A methionine, surrounded by charged side chains, sits on the helical face of a bacterial HicA-like toxin. That face is the target here, and the binder is a nanobody (VHH). Every structure and change in binding below comes from a computer model judging predicted interfaces, and none is measured.

Target sequence: MADRPRHPHKEIEAVVADAERKGWRWRKMGHWGRLFCPHAGRDGCQIGVNGTPKNPEDHARQVMRAIARCPHGMEDGS

Starting nanobody: QVQLVESGGGLVQAGGSLRLSCAASGFTLRNYSMYWYRQAPGKEREWVAAILDNGRLTEYADSVKGRFTISRDNAKNTVYLQMNSLKPEDTAVYYCYVYVSSQYWGQGTQVTVSA

Predicted starting complex, target first:
């Protein structure tokens, strides 16, 4: 993917940038974009990121929650 | 050598409070997001709380929102989980977690909440 545009809301931008540092990938989809987990493929997690959410800080928290719940970024039992 | 060490768990009565600590070494905590997870016997590990690397954004699982507070002290390289109004369903082993080029988990600290 080409360079990602910065999200207009700083809290959402911070969450997206943090996800990218952990190997999540962004794609232009819908009105702004979508995050794909590091285990991308048919079973990977996907999170929609709104460009103009009614409550940007609540949306940032929702994205954070979804990233944290993703099982693919957690240690598999060994 | 990244290492996370949890402490502060114990037995507490419902309605009580505990403060968990996660001491980090081998990396500078302020540059990374930190997470708390918990696992009750026979259940899958579930996310509890997160704090972003900038420290401004925190988020919680619905089951603990309003009762638990994640925070950090960058000078001590430590993350905390303040747990208030504890319920028996909060009984679990609590783990801290970080991603520093790979996944790192603490050993866990047991929290037991009696009715």

Residues are numbered sequentially along each chain, not by an antibody scheme. Each candidate mutates the reference, meaning the best design so far, which at first is the starting nanobody.

## Candidate 1: S102->R

Does S102->R weaken binding? The binder's S102, in CDR3, has no steady contact with the target.

Prediction: No, binding looks unaffected, and the reference stays. The arginine only grazes the target's G77, probably too little to matter.

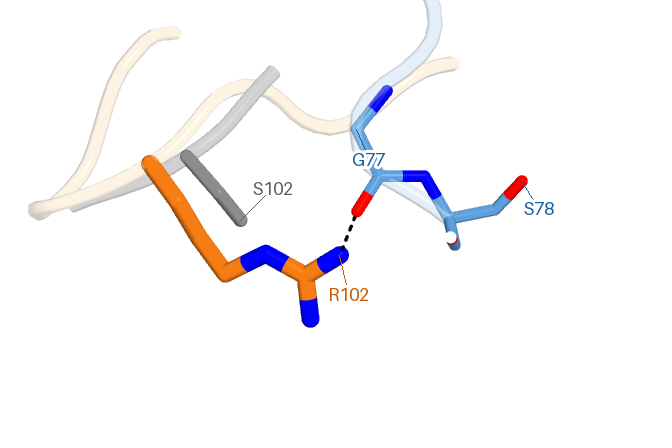
S102->R near the target's G77 and S78, with the old side chain gray, the new one orange and target residues blue. Here and below, any dashes link polar atoms that lie close in one sampled model; the text counts only contacts that most of the models share.

## Candidate 2: L57->P

How would L57->P change the binder's engagement with the target? L57, in CDR2, lies against the target's A60 and M64.

Prediction: It weakens engagement, and leucine stays. The model cannot place this variant reliably. Proline is shorter and constrains the backbone, so it may lose the hydrophobic contact or distort the loop.

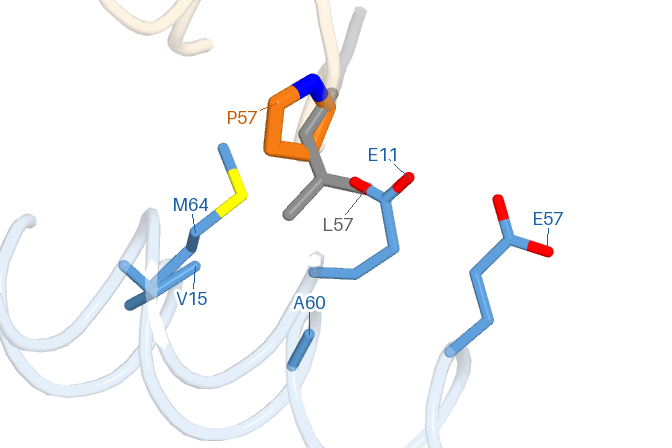
L57->P, laid onto the reference's pose, with the target's E57, A60 and M64.

## Candidate 3: L57->F

How should L57->F rank against the reference in binding the target? It puts an aromatic ring where leucine meets the target's A60 and M64.

Prediction: Below the reference, which stands. The pose is again uncertain. Phenylalanine is also hydrophobic, so the loss suggests that leucine's size and branched shape matter.

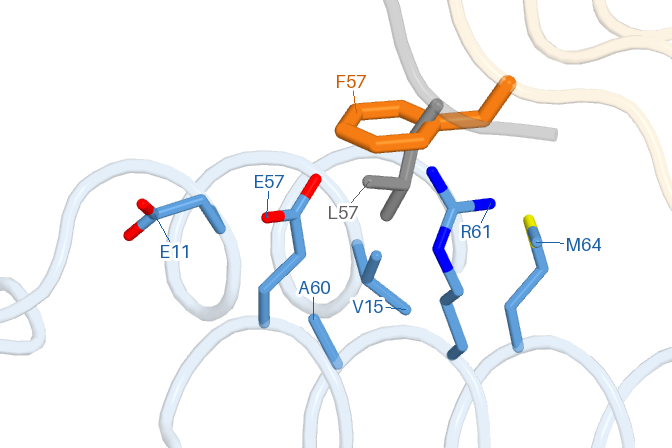
L57->F beside the target's A60, R61 and M64.

## Candidate 4: S33->K and Q103->Y

Do S33->K and Q103->Y together weaken binding? S33, in CDR1, hydrogen-bonds to the target's D18. Q103, in CDR3, rests on the target's G73, M74 and E75 and hydrogen-bonds to the backbone of the last two.

Prediction: Yes, they do, and neither is kept. No dependable pose emerges. Lysine may be too long for serine's place, and tyrosine lacks glutamine's amide, but the blame cannot be divided.

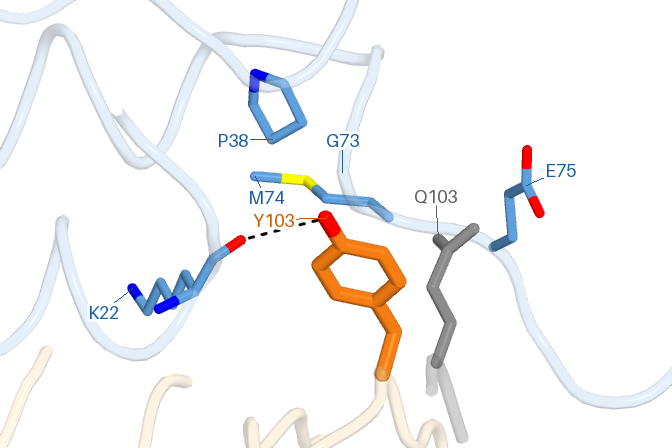
Q103->Y near the target's G73, M74 and E75.

## Candidate 5: S33->N and Y99->H

How would S33->N with Y99->H change engagement? S33 hydrogen-bonds to the target's D18, while Y99, in CDR3, leans on the target's K22.

Prediction: Engagement is about unchanged, so the reference remains. N33 touches D18 without the hydrogen bond. H99 contacts the target's R21 and K22 and bonds to R21's backbone, while the binder's D53 loses its salt bridge to R21. Gains and losses may cancel.

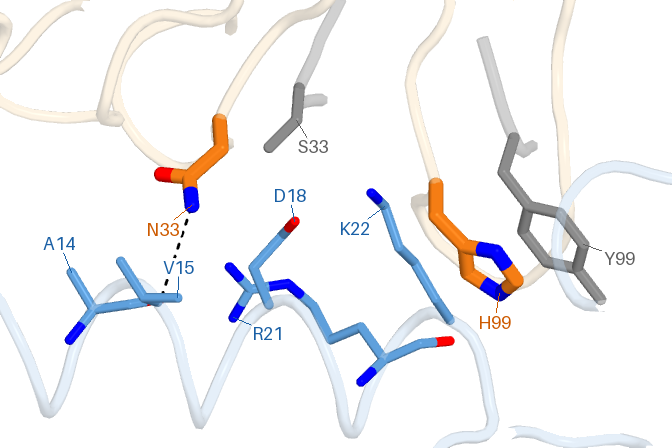
S33->N and Y99->H with the target's D18, R21 and K22.

## Candidate 6: S33->T and S102->R

Where should S33->T with S102->R rank against the reference? S33 bonds to the target's D18, and S102 has no lasting partner.

Prediction: Above it, and this pair becomes the new reference. T33 keeps the hydrogen bond to D18, and R102 just brushes the target's S78. The binder's L57 gains contact with the target's E57, while its Y97 loses a bond to the backbone of the target's G73.

Since S102->R alone looks neutral, threonine is the likelier contributor, though a joint effect is possible. Its extra methyl group may steady the hydroxyl.

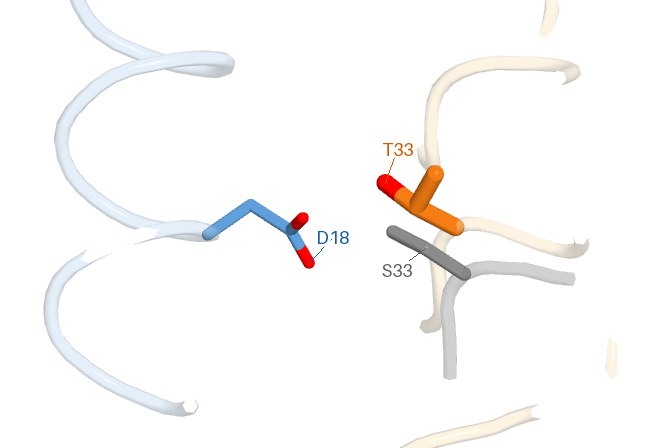
S33->T beside the target's D18.

## Candidate 7: Y35->F

Does Y35->F weaken binding? In the current reference, Y35 of CDR1 hydrogen-bonds to the target's D18 and K22 and sits against its A68.

Prediction: Yes, severely, and tyrosine stays. The variant has no reliable pose. Only the hydroxyl is removed, so its hydrogen bonds probably help anchor the nanobody.

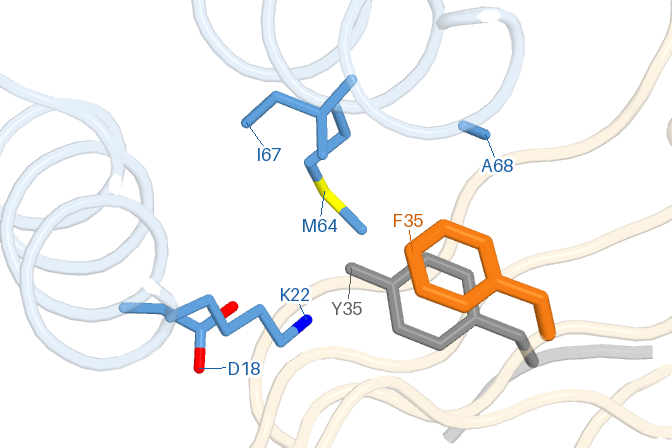
Y35->F among the target's D18, K22 and A68.

## Candidate 8: Y99->F

What would Y99->F do to engagement? This tyrosine lies along the target's R21 and K22.

Prediction: It leaves engagement about the same, and the reference holds. F99 still rests on K22. Unlike Y35, this residue seems to need no hydroxyl, presumably because the ring does the work against lysine's hydrocarbon stem.

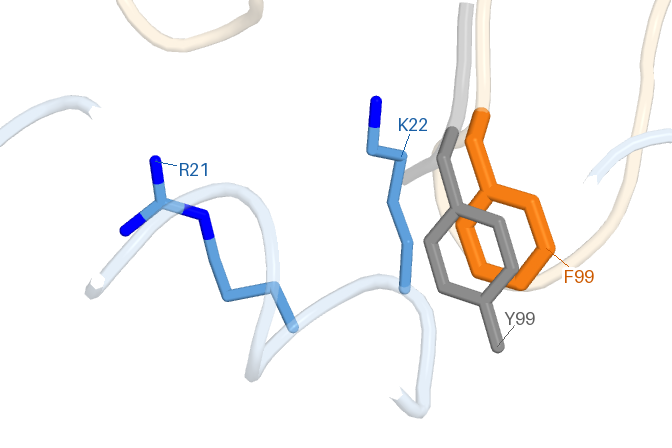
Y99->F next to the target's R21 and K22.

## Candidate 9: L52->K

How should L52->K rank against the reference? L52, in CDR2, nestles against the target's A14, V15 and M64.

Prediction: Far below it, so leucine is retained. The model finds no convincing pose. Those three residues form a nonpolar patch, and burying a charge there is probably costly, even with acidic residues nearby.

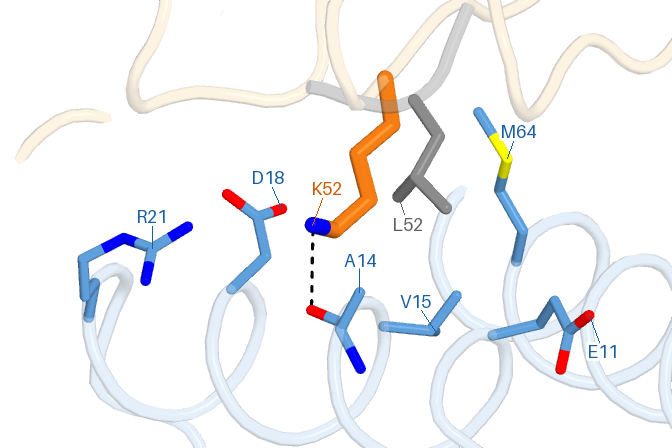
L52->K facing the target's A14, V15, D18 and M64.

## Candidate 10: Y99->K

Does Y99->K weaken binding? It replaces the ring that lies on the target's R21 and K22.

Prediction: Yes, it does, and Y99 stays. K99 touches both residues and adds a hydrogen bond to R21's backbone. A positive charge beside two positive neighbors plausibly costs more than that bond returns.

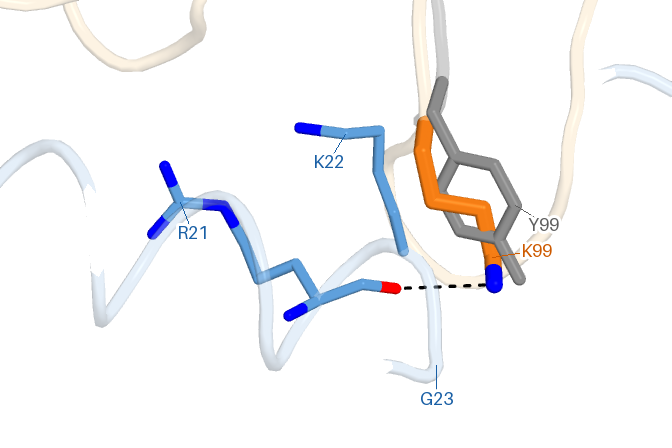
Y99->K alongside the target's R21 and K22.

## Candidate 11: A50->V

How would A50->V alter engagement? A50, in CDR2, scarcely reaches the target's M64.

Prediction: It strengthens engagement, and V50 joins the reference. Valine now presses against M64. Its added methyl groups probably fill a gap beside the methionine, which the binder's L52 and L57 also contact.

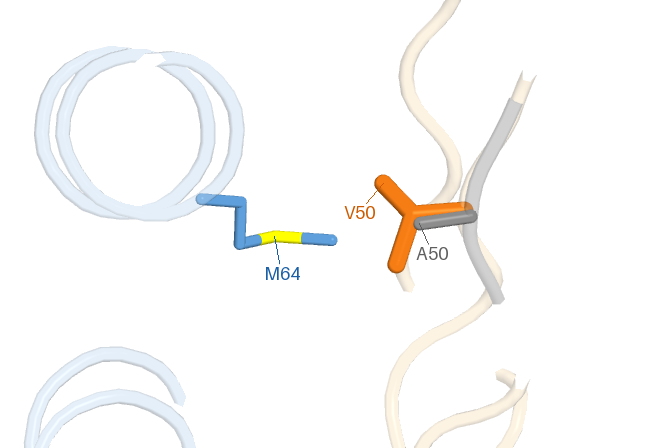
A50->V beside the target's M64.

## Candidate 12: L57->H and Y99->Q

Where should L57->H with Y99->Q rank? L57 now contacts the target's E11, E57 and M64, and Y99 covers its R21 and K22.

Prediction: Far below the reference, which is kept. No trustworthy pose results. The earlier losses at position 57 make histidine a suspect, but removing the ring at 99 could also contribute.

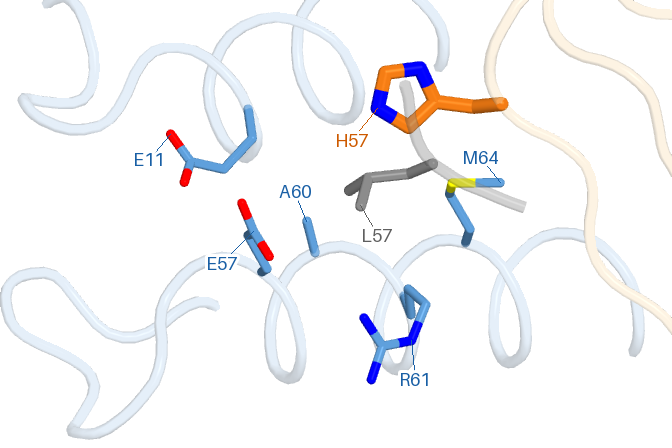
L57->H near the target's E11, E57 and M64.

## Candidate 13: Y99->W

Does Y99->W weaken binding? It enlarges the ring lying against the target's R21 and K22.

Prediction: No, binding appears unchanged, and the reference keeps tyrosine. W99 rests on K22, much as phenylalanine does. The position seems to accept various aromatic rings without rewarding extra size.

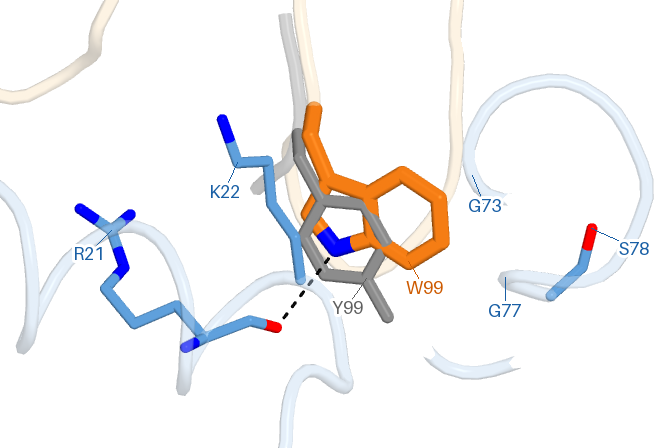
Y99->W with the target's R21 and K22.

## Candidate 14: D53->Y

How would D53->Y change engagement? D53, in CDR2, forms a salt bridge with the target's R21.

Prediction: It strengthens engagement greatly, and Y53 enters the reference. The salt bridge is gone, and the ring lies on the target's A14 and D18, while the binder's L52 shifts from A14 to D18.

Covering the helix surface is probably worth more than an exposed ion pair. Removing aspartate may also ease repulsion, since it sits close to D18 in the starting design.

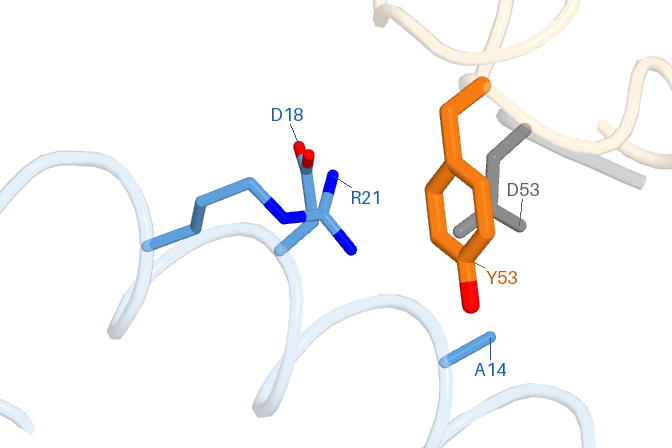
D53->Y with the target's A14, D18 and R21.

## Candidate 15: Y53->S

How should Y53->S rank against the reference? The binder's Y53 covers the target's A14 and D18.

Prediction: Below it, so tyrosine stays. S53 hydrogen-bonds to D18, and the binder's N54 and R56 gain a hydrogen bond and a salt bridge, respectively, with the target's E11. These apparently cannot replace the ring. Serine is uncharged too, which suggests that tyrosine does more than remove a negative charge.

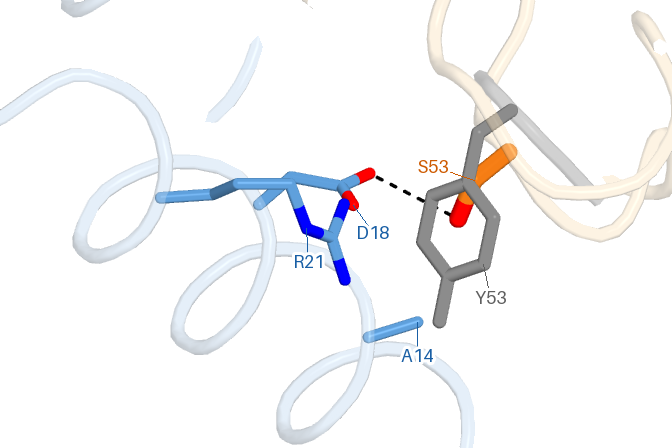
Y53->S near the target's A14, D18 and R21.

## Candidate 16: Y35->H and R102->H

Do Y35->H and R102->H weaken binding? Y35 here bonds to the target's K22 and contacts its A68, while R102 only skims its S78.

Prediction: Yes, sharply, and both are dropped. H35 still bonds to K22 but no longer lies against A68, and H102 has no steady contact. Position 35 is the likelier cause, although this pair does not isolate it. Together with Y35->F, the result suggests a need for both tyrosine's reach and its hydroxyl.

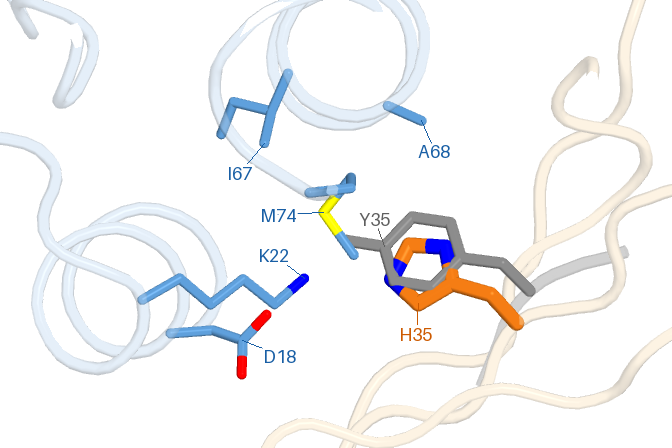
Y35->H among the target's D18, K22 and A68.

## Candidate 17: L57->H

How would L57->H alone change engagement? In this reference, L57 contacts the target's E57 and M64.

Prediction: It weakens engagement greatly, and leucine stays. H57 still touches M64 and trades E57 for the target's E11, which hardly explains so large a loss. A flat, polar ring may fit the methionine poorly. This mutation could by itself account for the drop in candidate 12.

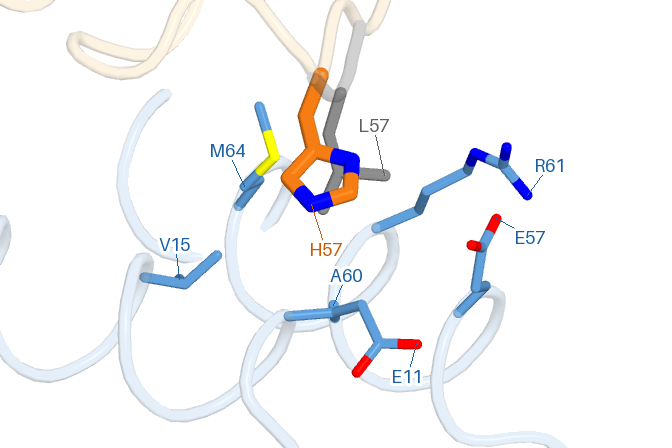
L57->H with the target's E11, E57 and M64.

## The resulting design

The best design is candidate 14, which carries S33->T, A50->V, D53->Y and S102->R. It is predicted to bind far better than the start, and its interface is modelled with confidence.

Final nanobody: QVQLVESGGGLVQAGGSLRLSCAASGFTLRNYTMYWYRQAPGKEREWVAVILYNGRLTEYADSVKGRFTISRDNAKNTVYLQMNSLKPEDTAVYYCYVYVSRQYWGQGTQVTVSA

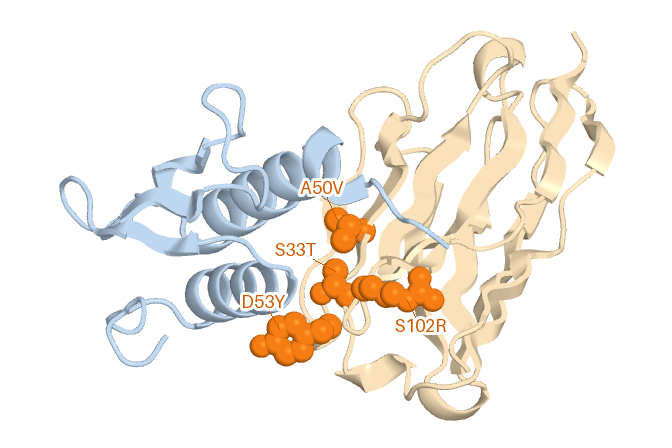
The final complex, with the target pale blue, the binder pale orange and the side chains that differ from the start as orange spheres.

## What does this target want from a binder?

The predictions favor aliphatic side chains around the target's M64: valine at binder position 50 and leucines at 52 and 57. They disfavor lysine at 52 and proline, phenylalanine or histidine at 57.

Along the target helix carrying A14, D18 and K22, they favor tyrosine at 53 over aspartate or serine, and tyrosine at 35, where a hydrogen bond and packing both seem to count. Position 33 appears to suit a small hydroxyl side chain, probably threonine, bonded to D18. Position 99 accepts tyrosine, phenylalanine or tryptophan, but lysine is best avoided beside the target's R21 and K22. Position 102 seems to matter little.

In the final model, the binder's Y37, Y97 and W105 surround the target's M74, W47 lies on its R65, A68 and R69, and D62 pairs with R65, though no candidate tests these positions. Overall, the predictions favor close-fitting nonpolar contact with a few well-placed hydroxyls, and extra salt bridges or hydrogen bonds do not make up for losing it.